The target is the coat protein of Leviviricetes.

Target sequence: MSITLNSKVFAKTSNVGPTSILLTTRSRGITLPDTILLDHRTKKNPVEAGSVNAIHKISIQRTFINADGVVKVGGVALTFDIPDDMDQTNIDAMYADMKDYQSSAMTERTANTAALLSGVIE

Starting binder sequence: SLRDQFFQLVKDFNASSDFDERQQLIQQEQDVINQIRDEYEDGTEALEDADGPASVDAADQLYDQGLNLVTQLQIIADHNAAINAEDASQ

The two are predicted to dock like this:
Amino acid sequence: MSITLNSKVFAKTSNVGPTSILLTTRSRGITLPDTILLDHRTKKNPVEAGSVNAIHKISIQRTFINADGVVKVGGVALTFDIPDDMDQTNIDAMYADMKDYQSSAMTERTANTAALLSGVIE
Amino acid sequence: SLRDQFFQLVKDFNASSDFDERQQLIQQEQDVINQIRDEYEDGTEALEDADGPASVDAADQLYDQGLNLVTQLQIIADHNAAINAEDASQ
Repeated sequence: MSITLNSKVFAKTSNVGPTSILLTTRSRGITLPDTILLDHRTKKNPVEAGSVNAIHKISIQRTFINADGVVKVGGVALTFDIPDDMDQTNIDAMYADMKDYQSSAMTERTANTAALLSGVIE
Repeated sequence: SLRDQFFQLVKDFNASSDFDERQQLIQQEQDVINQIRDEYEDGTEALEDADGPASVDAADQLYDQGLNLVTQLQIIADHNAAINAEDASQ
């Protein structure tokens, strides 16, 4: 299995758990892996007994070497938390809002995530 | 602790230049990762079985903690496997 993101091929390298896989690209060299974690599980609904939510996580990890030569890993993740009776129209609306927020933050700021990461609420 | 055992195996891998020894160390790294994952899975299941809103939330948090830790350790083990495979080809 492989996924191509921004011309980088991430190929499956391992299972992290029974419903999770790790995909890796080494396009920046063997010492600087980039990874995708895909995880799928269920949890009990917090409000309704006998109901479950599907949880889907897509997580990116990027390895870098700091100015002192120390290897570190940063990450970004998207998590879906979907009650099993939530219809597709409502799911699509939530995801459309998330995509628009990401696009709007980048468009309204000077072309990067720096403002978002500053922690200023508004 | 299992985490300390894992990083000792990484040190031993870095100190070795023998392909077969490194392969055994990679397998031991994977065995420790699997034990860590099993501990988190068992703890998560116990919290879910206790049932109740607080136990469900605690199970969710423990699951995420375990997933994050196991993912980081797996990245290291996969890296070591890739290094050993590249060194063998040269």

Every structure and binding effect described here is a computer prediction, not a measurement.

The first candidate combines V70D and E86Q in the binder's third helix, where V70 rests against target V16 and E86 grazes target I30. The pair impairs predicted binding and is dropped. No reliable pose emerges, but a charge beside the hydrophobic V16 is a plausible cost.

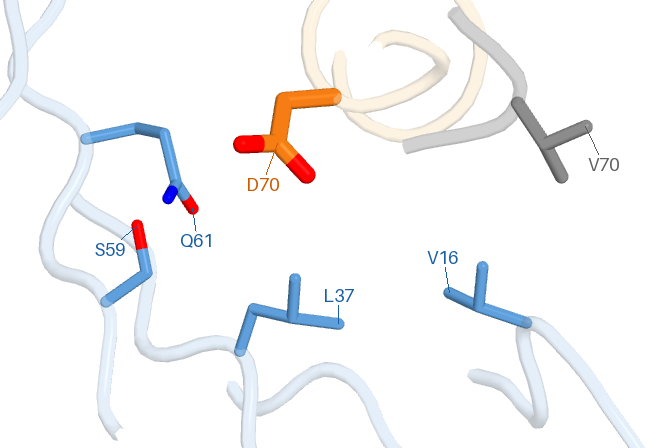
V70D laid onto the starting pose near target V16 and L37, with the old side chain gray, the new one orange and target residues blue. Throughout, dashed lines are the polar contacts of just the one model drawn; the text follows the consensus of the predictions, so the two can differ.

Next come D51E and L67F. The binder's loop residue D51 forms a salt bridge with target K44, and L67, in helix 3, lies on target L37 and D39. In this variant, predicted binding is weaker than in the baseline. Its placement is uncertain; the ring may crowd the site, or the longer acid may suit K44 less well.

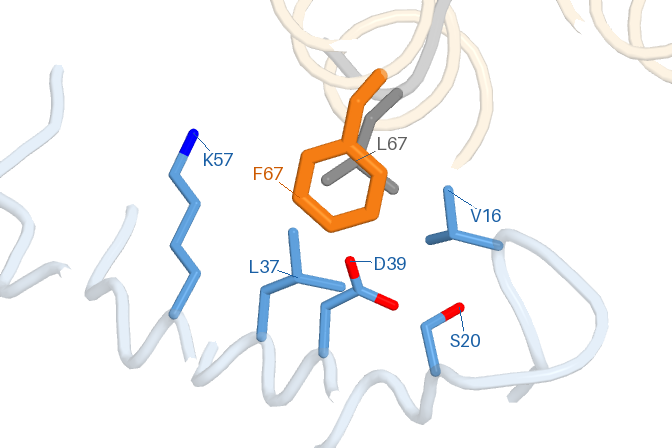
L67F near target L37 and D39.

V56Y and H79E alter opposite ends of helix 3. V56 touches target K44, while H79 contacts target T31 and hydrogen-bonds to the backbone of I30. Introduced together, they produce a predicted gain and become the baseline. Y56 now covers both K44 and P46, and E79 keeps only T31. Binder P53 and A82 pick up target P46 and R26, while binder R37, E48 and D51 lose polar contacts. Broader packing may outweigh those losses, though neither substitution is tested alone.

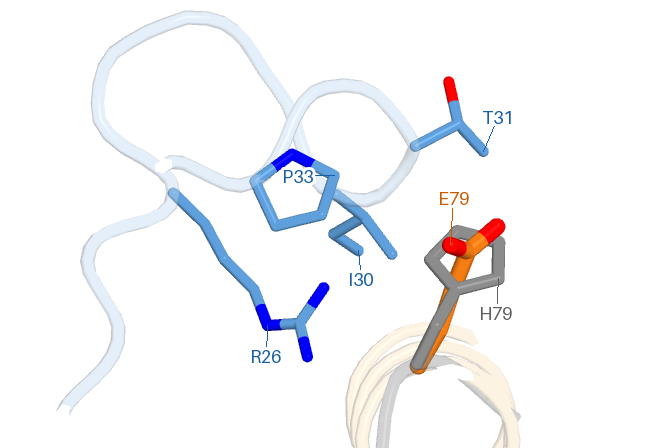
H79E near target I30 and T31.

E41R replaces a helix 2 residue touching target P18, and D60N a helix 3 acid that pairs with target R41 and leans on K43. Together they barely move predicted binding, so the baseline stands. The new arginine has no lasting contact, while N60 hydrogen-bonds to target R41, suggesting that a neutral partner can serve there.

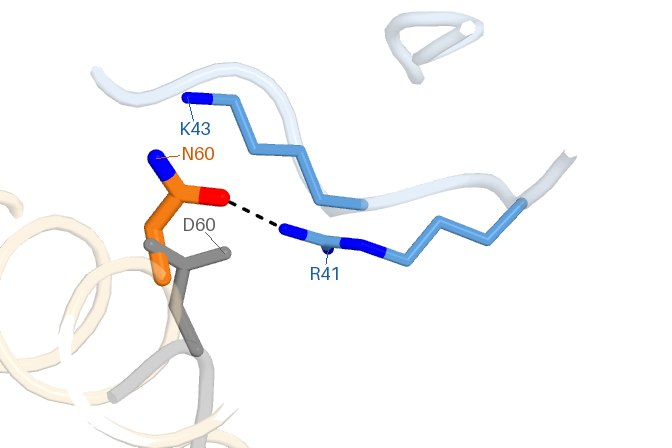
D60N near target R41 and K43.

D64Q and L67R change the middle of helix 3, where D64 pairs with target R41 and L67 covers target L37 and D39. Predicted binding is much weaker than in the baseline, and no dependable pose is found. An arginine probably fits poorly against the hydrophobic L37 and near the basic K57, although the removed acid may also matter.

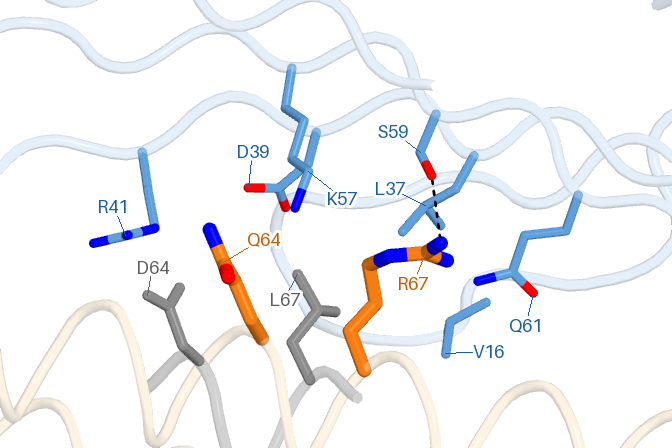
L67R and D64Q near target L37, D39, R41 and K57.

The next candidate pairs D31Q, at a helix 2 position with no stable contact, with Q74F, where the glutamine lies against target S14, V16 and L22. The result is a predicted gain, and both are carried forward. F74 contacts S14 and V16, while Q31 stays clear. Binder R37 regains its hydrogen bond to the V16 backbone, and D78 settles against target T13. An aromatic ring on this partly hydrophobic strand surface is the likelier explanation.

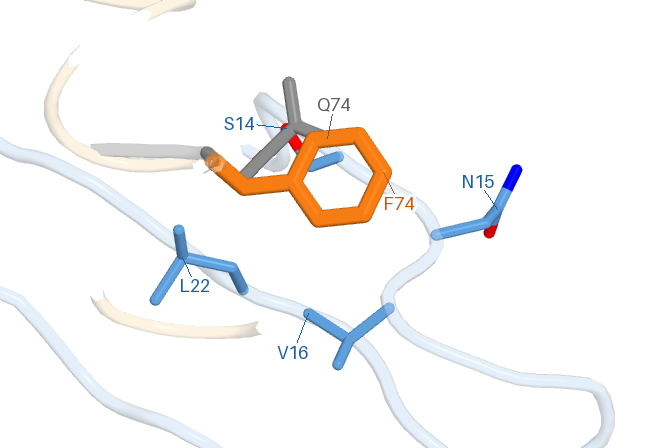
Q74F near target S14, V16 and L22.

E48G, D64E, E79N and I83E come together. E48, in helix 2, brushes target T42 and K44; D64 pairs with target R41, E79 touches T31, and I83 grazes I30. The set sharply impairs predicted binding and is discarded. Yet G48 forms a backbone hydrogen bond to K44, E64 bridges R41 and K57, and N79 hydrogen-bonds to R26. E83 still grazes I30, and binder D78 loses its packing on T13. These contacts do not explain so large a loss.

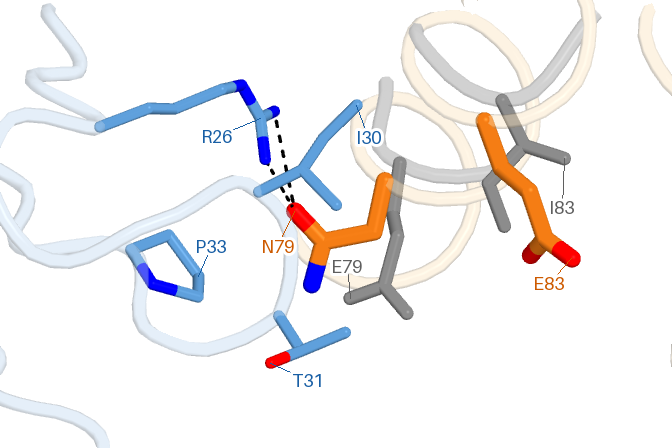
E79N and I83E near target R26, I30 and T31.

D64N and N68D swap an acid and an amide one helical turn apart. D64 pairs with target R41, while N68 has no persistent partner in this baseline. Predicted binding is about as strong as before, and the swap is not kept. N64 hardly reaches R41, but D68 pairs with target K57, so one salt bridge may offset the other. Binder A82 gains target I30, while Y56 and T71 lose P46 and L37.

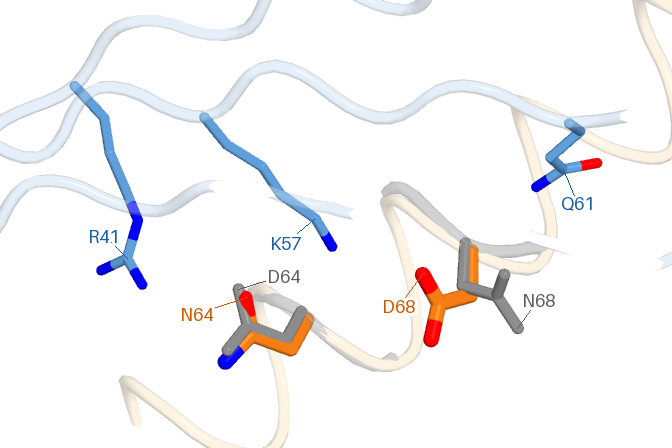
D64N and N68D near target R41 and K57.

Q72A, A77W, D78N and E79N all fall in helix 3. Q72 hydrogen-bonds to target Q61, A77 has no regular contact, and E79 touches target T31. D78 hydrogen-bonds to target T13 and S14 and, through its backbone, to R26. The substitutions produce a large predicted loss and leave no trustworthy pose. Disturbing the network around D78 is one possible cause among several.

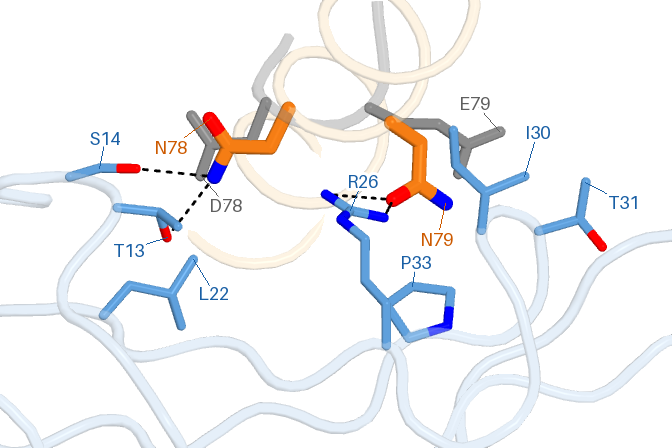
D78N and E79N near target T13, S14, R26 and T31.

Now consider R37I, D60K, A82V and I83L. Binder R37, in helix 2, bonds to the target's V16 backbone, D60 pairs with target R41, A82 touches R26, and I83 skims I30. The set greatly impairs predicted binding, and the pose is unresolved. Isoleucine cannot supply the arginine's hydrogen bond, and K60 would bring like charge toward R41; either could contribute.

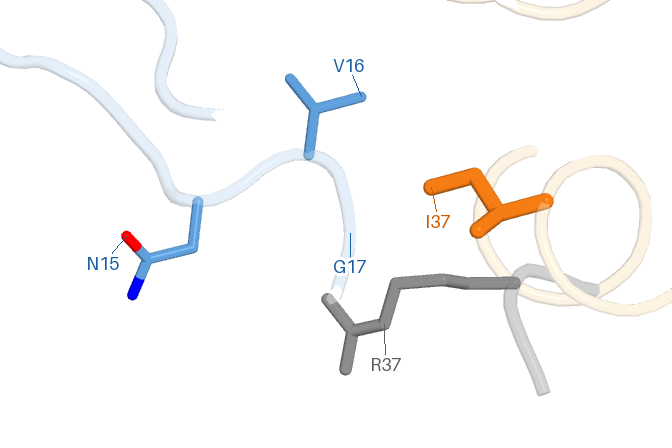
R37I near target N15, V16 and G17.

Y56L, D57M, F74I and D78Q span helix 3. Y56 covers target K44 and P46, D57 brushes P46, F74 lies on S14 and V16, and D78 bonds to T13, S14 and R26. In this variant, predicted binding is far weaker, with no credible pose. Removing two rings while altering the D78 network may take away too much support.

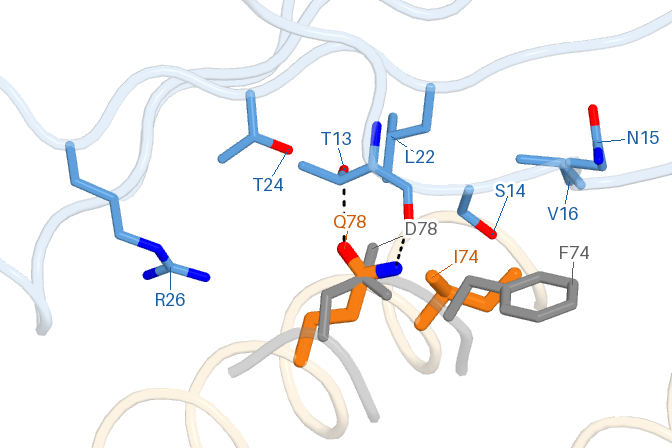
D78Q and F74I near target T13, S14, V16 and R26.

Y63W, L67F, V70I and A82V each enlarge a helix 3 side chain. Y63 hydrogen-bonds to target D39 and lies against D39 and R41. L67 covers target L37 and D39, V70 sits by V16, and A82 touches R26. Together the substitutions produce a large predicted loss. The pose is unreliable, but crowding or loss of the tyrosine hydroxyl could be responsible.

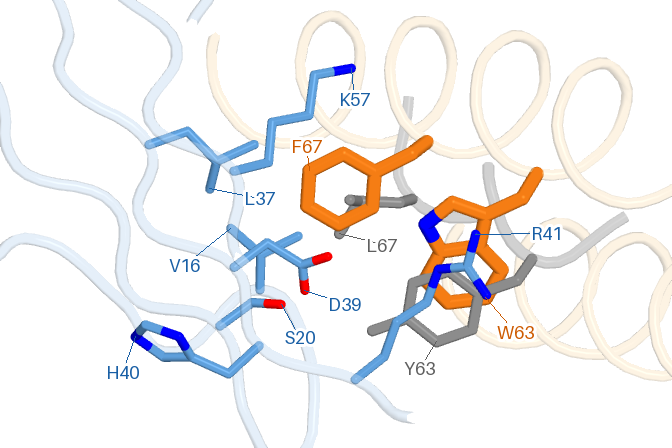
L67F and Y63W near target L37, D39 and R41.

T44V in helix 2, L69F and N80H in helix 3, and Q90N at the binder's tail replace residues with no sustained target contact. The set improves predicted binding and becomes the baseline. The new side chains also stay off the target, while binder R37 gains target G17 and V70 loses V16. The contacts offer no clear explanation, though an effect on helix packing is conceivable.

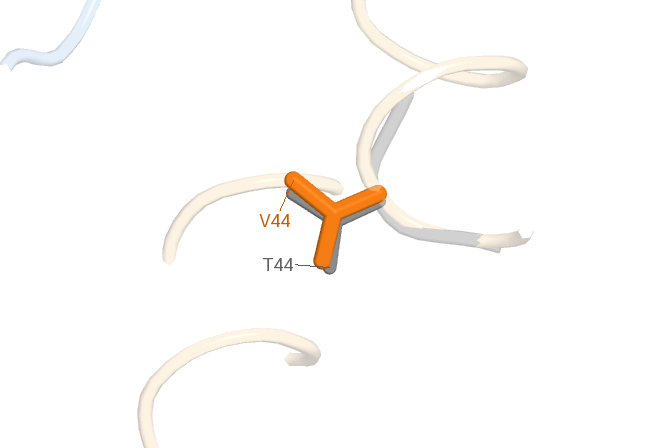
T44V, with no target residue close enough to be drawn.

Y56Q and Q72L replace the ring on target K44 and P46 and the amide bonded to target Q61. Predicted binding is weaker than in the baseline. Q56 only brushes K44, and L72 has no partner. Lost packing and a lost hydrogen bond probably outweigh the contacts that binder D60 and V70 recover with target K43 and V16.

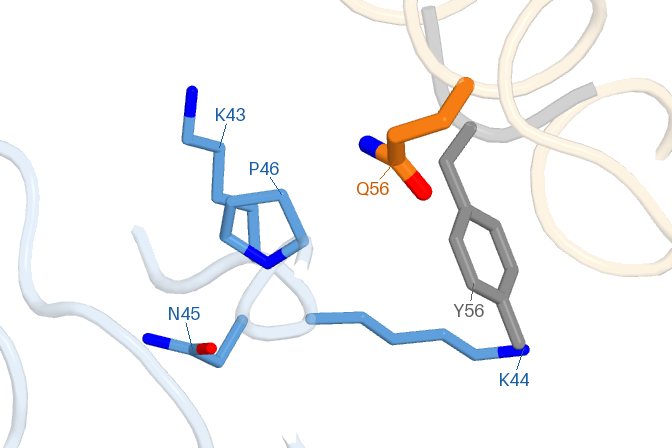
Y56Q near target K44 and P46.

Another candidate combines R37N, Y56I, Q72N and D78Q. The old residues engage, respectively, target V16 and G17, K44 and P46, Q61, and T13, S14 and R26. The combination produces a large predicted loss. N72 keeps Q61, but N37 loses the V16 hydrogen bond, I56 misses P46, and Q78 no longer hydrogen-bonds to T13 or S14. Recovered salt bridges to target K43 and K44 apparently cannot compensate.

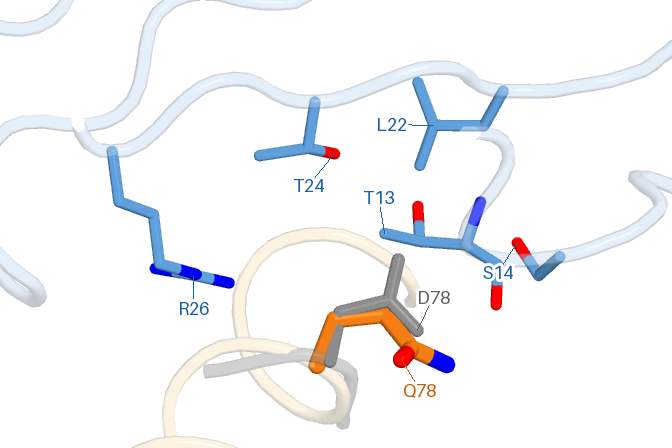
D78Q near target T13, S14 and R26.

D60E lengthens the acid paired with target R41, and F74L replaces the ring on target S14 and V16. The pair impairs predicted binding. E60 bridges both R41 and K43, and L74 keeps the ring's partners. Binder D78 gains a salt bridge to target R26 but loses its T13 hydrogen bond, and Q72 lets go of target Q61. Leucine may support this region less well than phenylalanine.

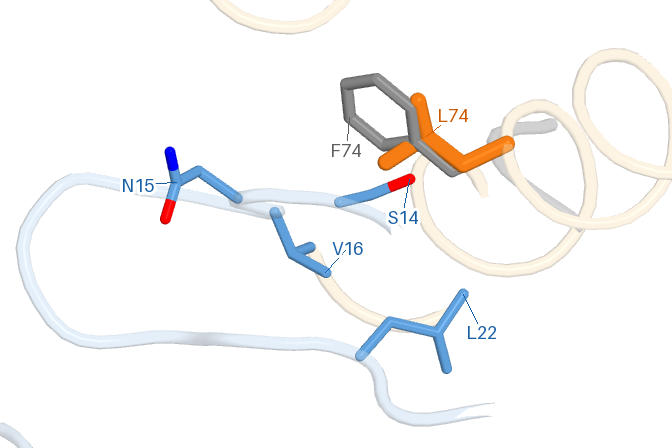
F74L near target S14 and V16.

The best design carries V56Y, H79E, D31Q, Q74F, T44V, L69F, N80H and Q90N. Its predicted binding is far better than the starting design's, and its interface is modelled with confidence.

Final binder sequence: SLRDQFFQLVKDFNASSDFDERQQLIQQEQQVINQIRDEYEDGVEALEDADGPASYDAADQLYDQGLNFVTQLFIIADEHAAINAEDASN

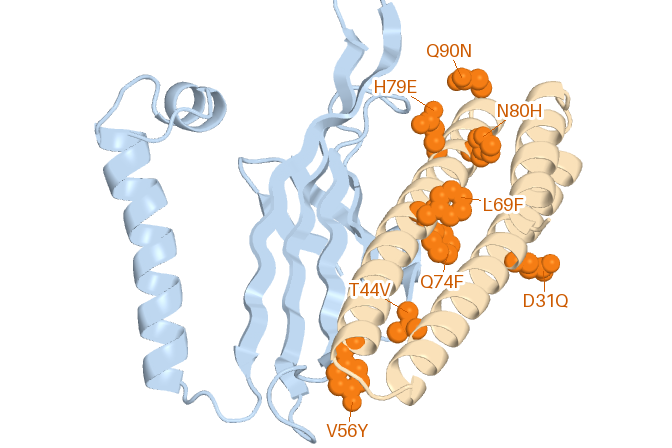
The final complex, with the target pale blue, the binder pale orange and side chains that differ from the start as orange spheres.

The predictions favor a binder that lays helix 3 along the target's strands, although substitutions made in groups leave each position's role an inference. They favor aromatic rings at binder position 56, over target K44 and P46, and at 74, over S14 and V16. Between these, leucine at 67 covers target L37, and tyrosine at 63 bonds to D39.

The preferred polar contacts come from aspartate at 78 to target T13 and S14, glutamine at 72 to Q61, and arginine at 37 to the V16 backbone. Aspartates at 60 and 64 suit target R41, with asparagine tolerated at either in the combinations tried.

The predictions disfavor variants with bulk or positive charge at 67, an acid at 70, lysine at 60, amides at 78, or non-aromatic replacements for Y56 and F74. Extra salt bridges do not by themselves promise better predicted binding.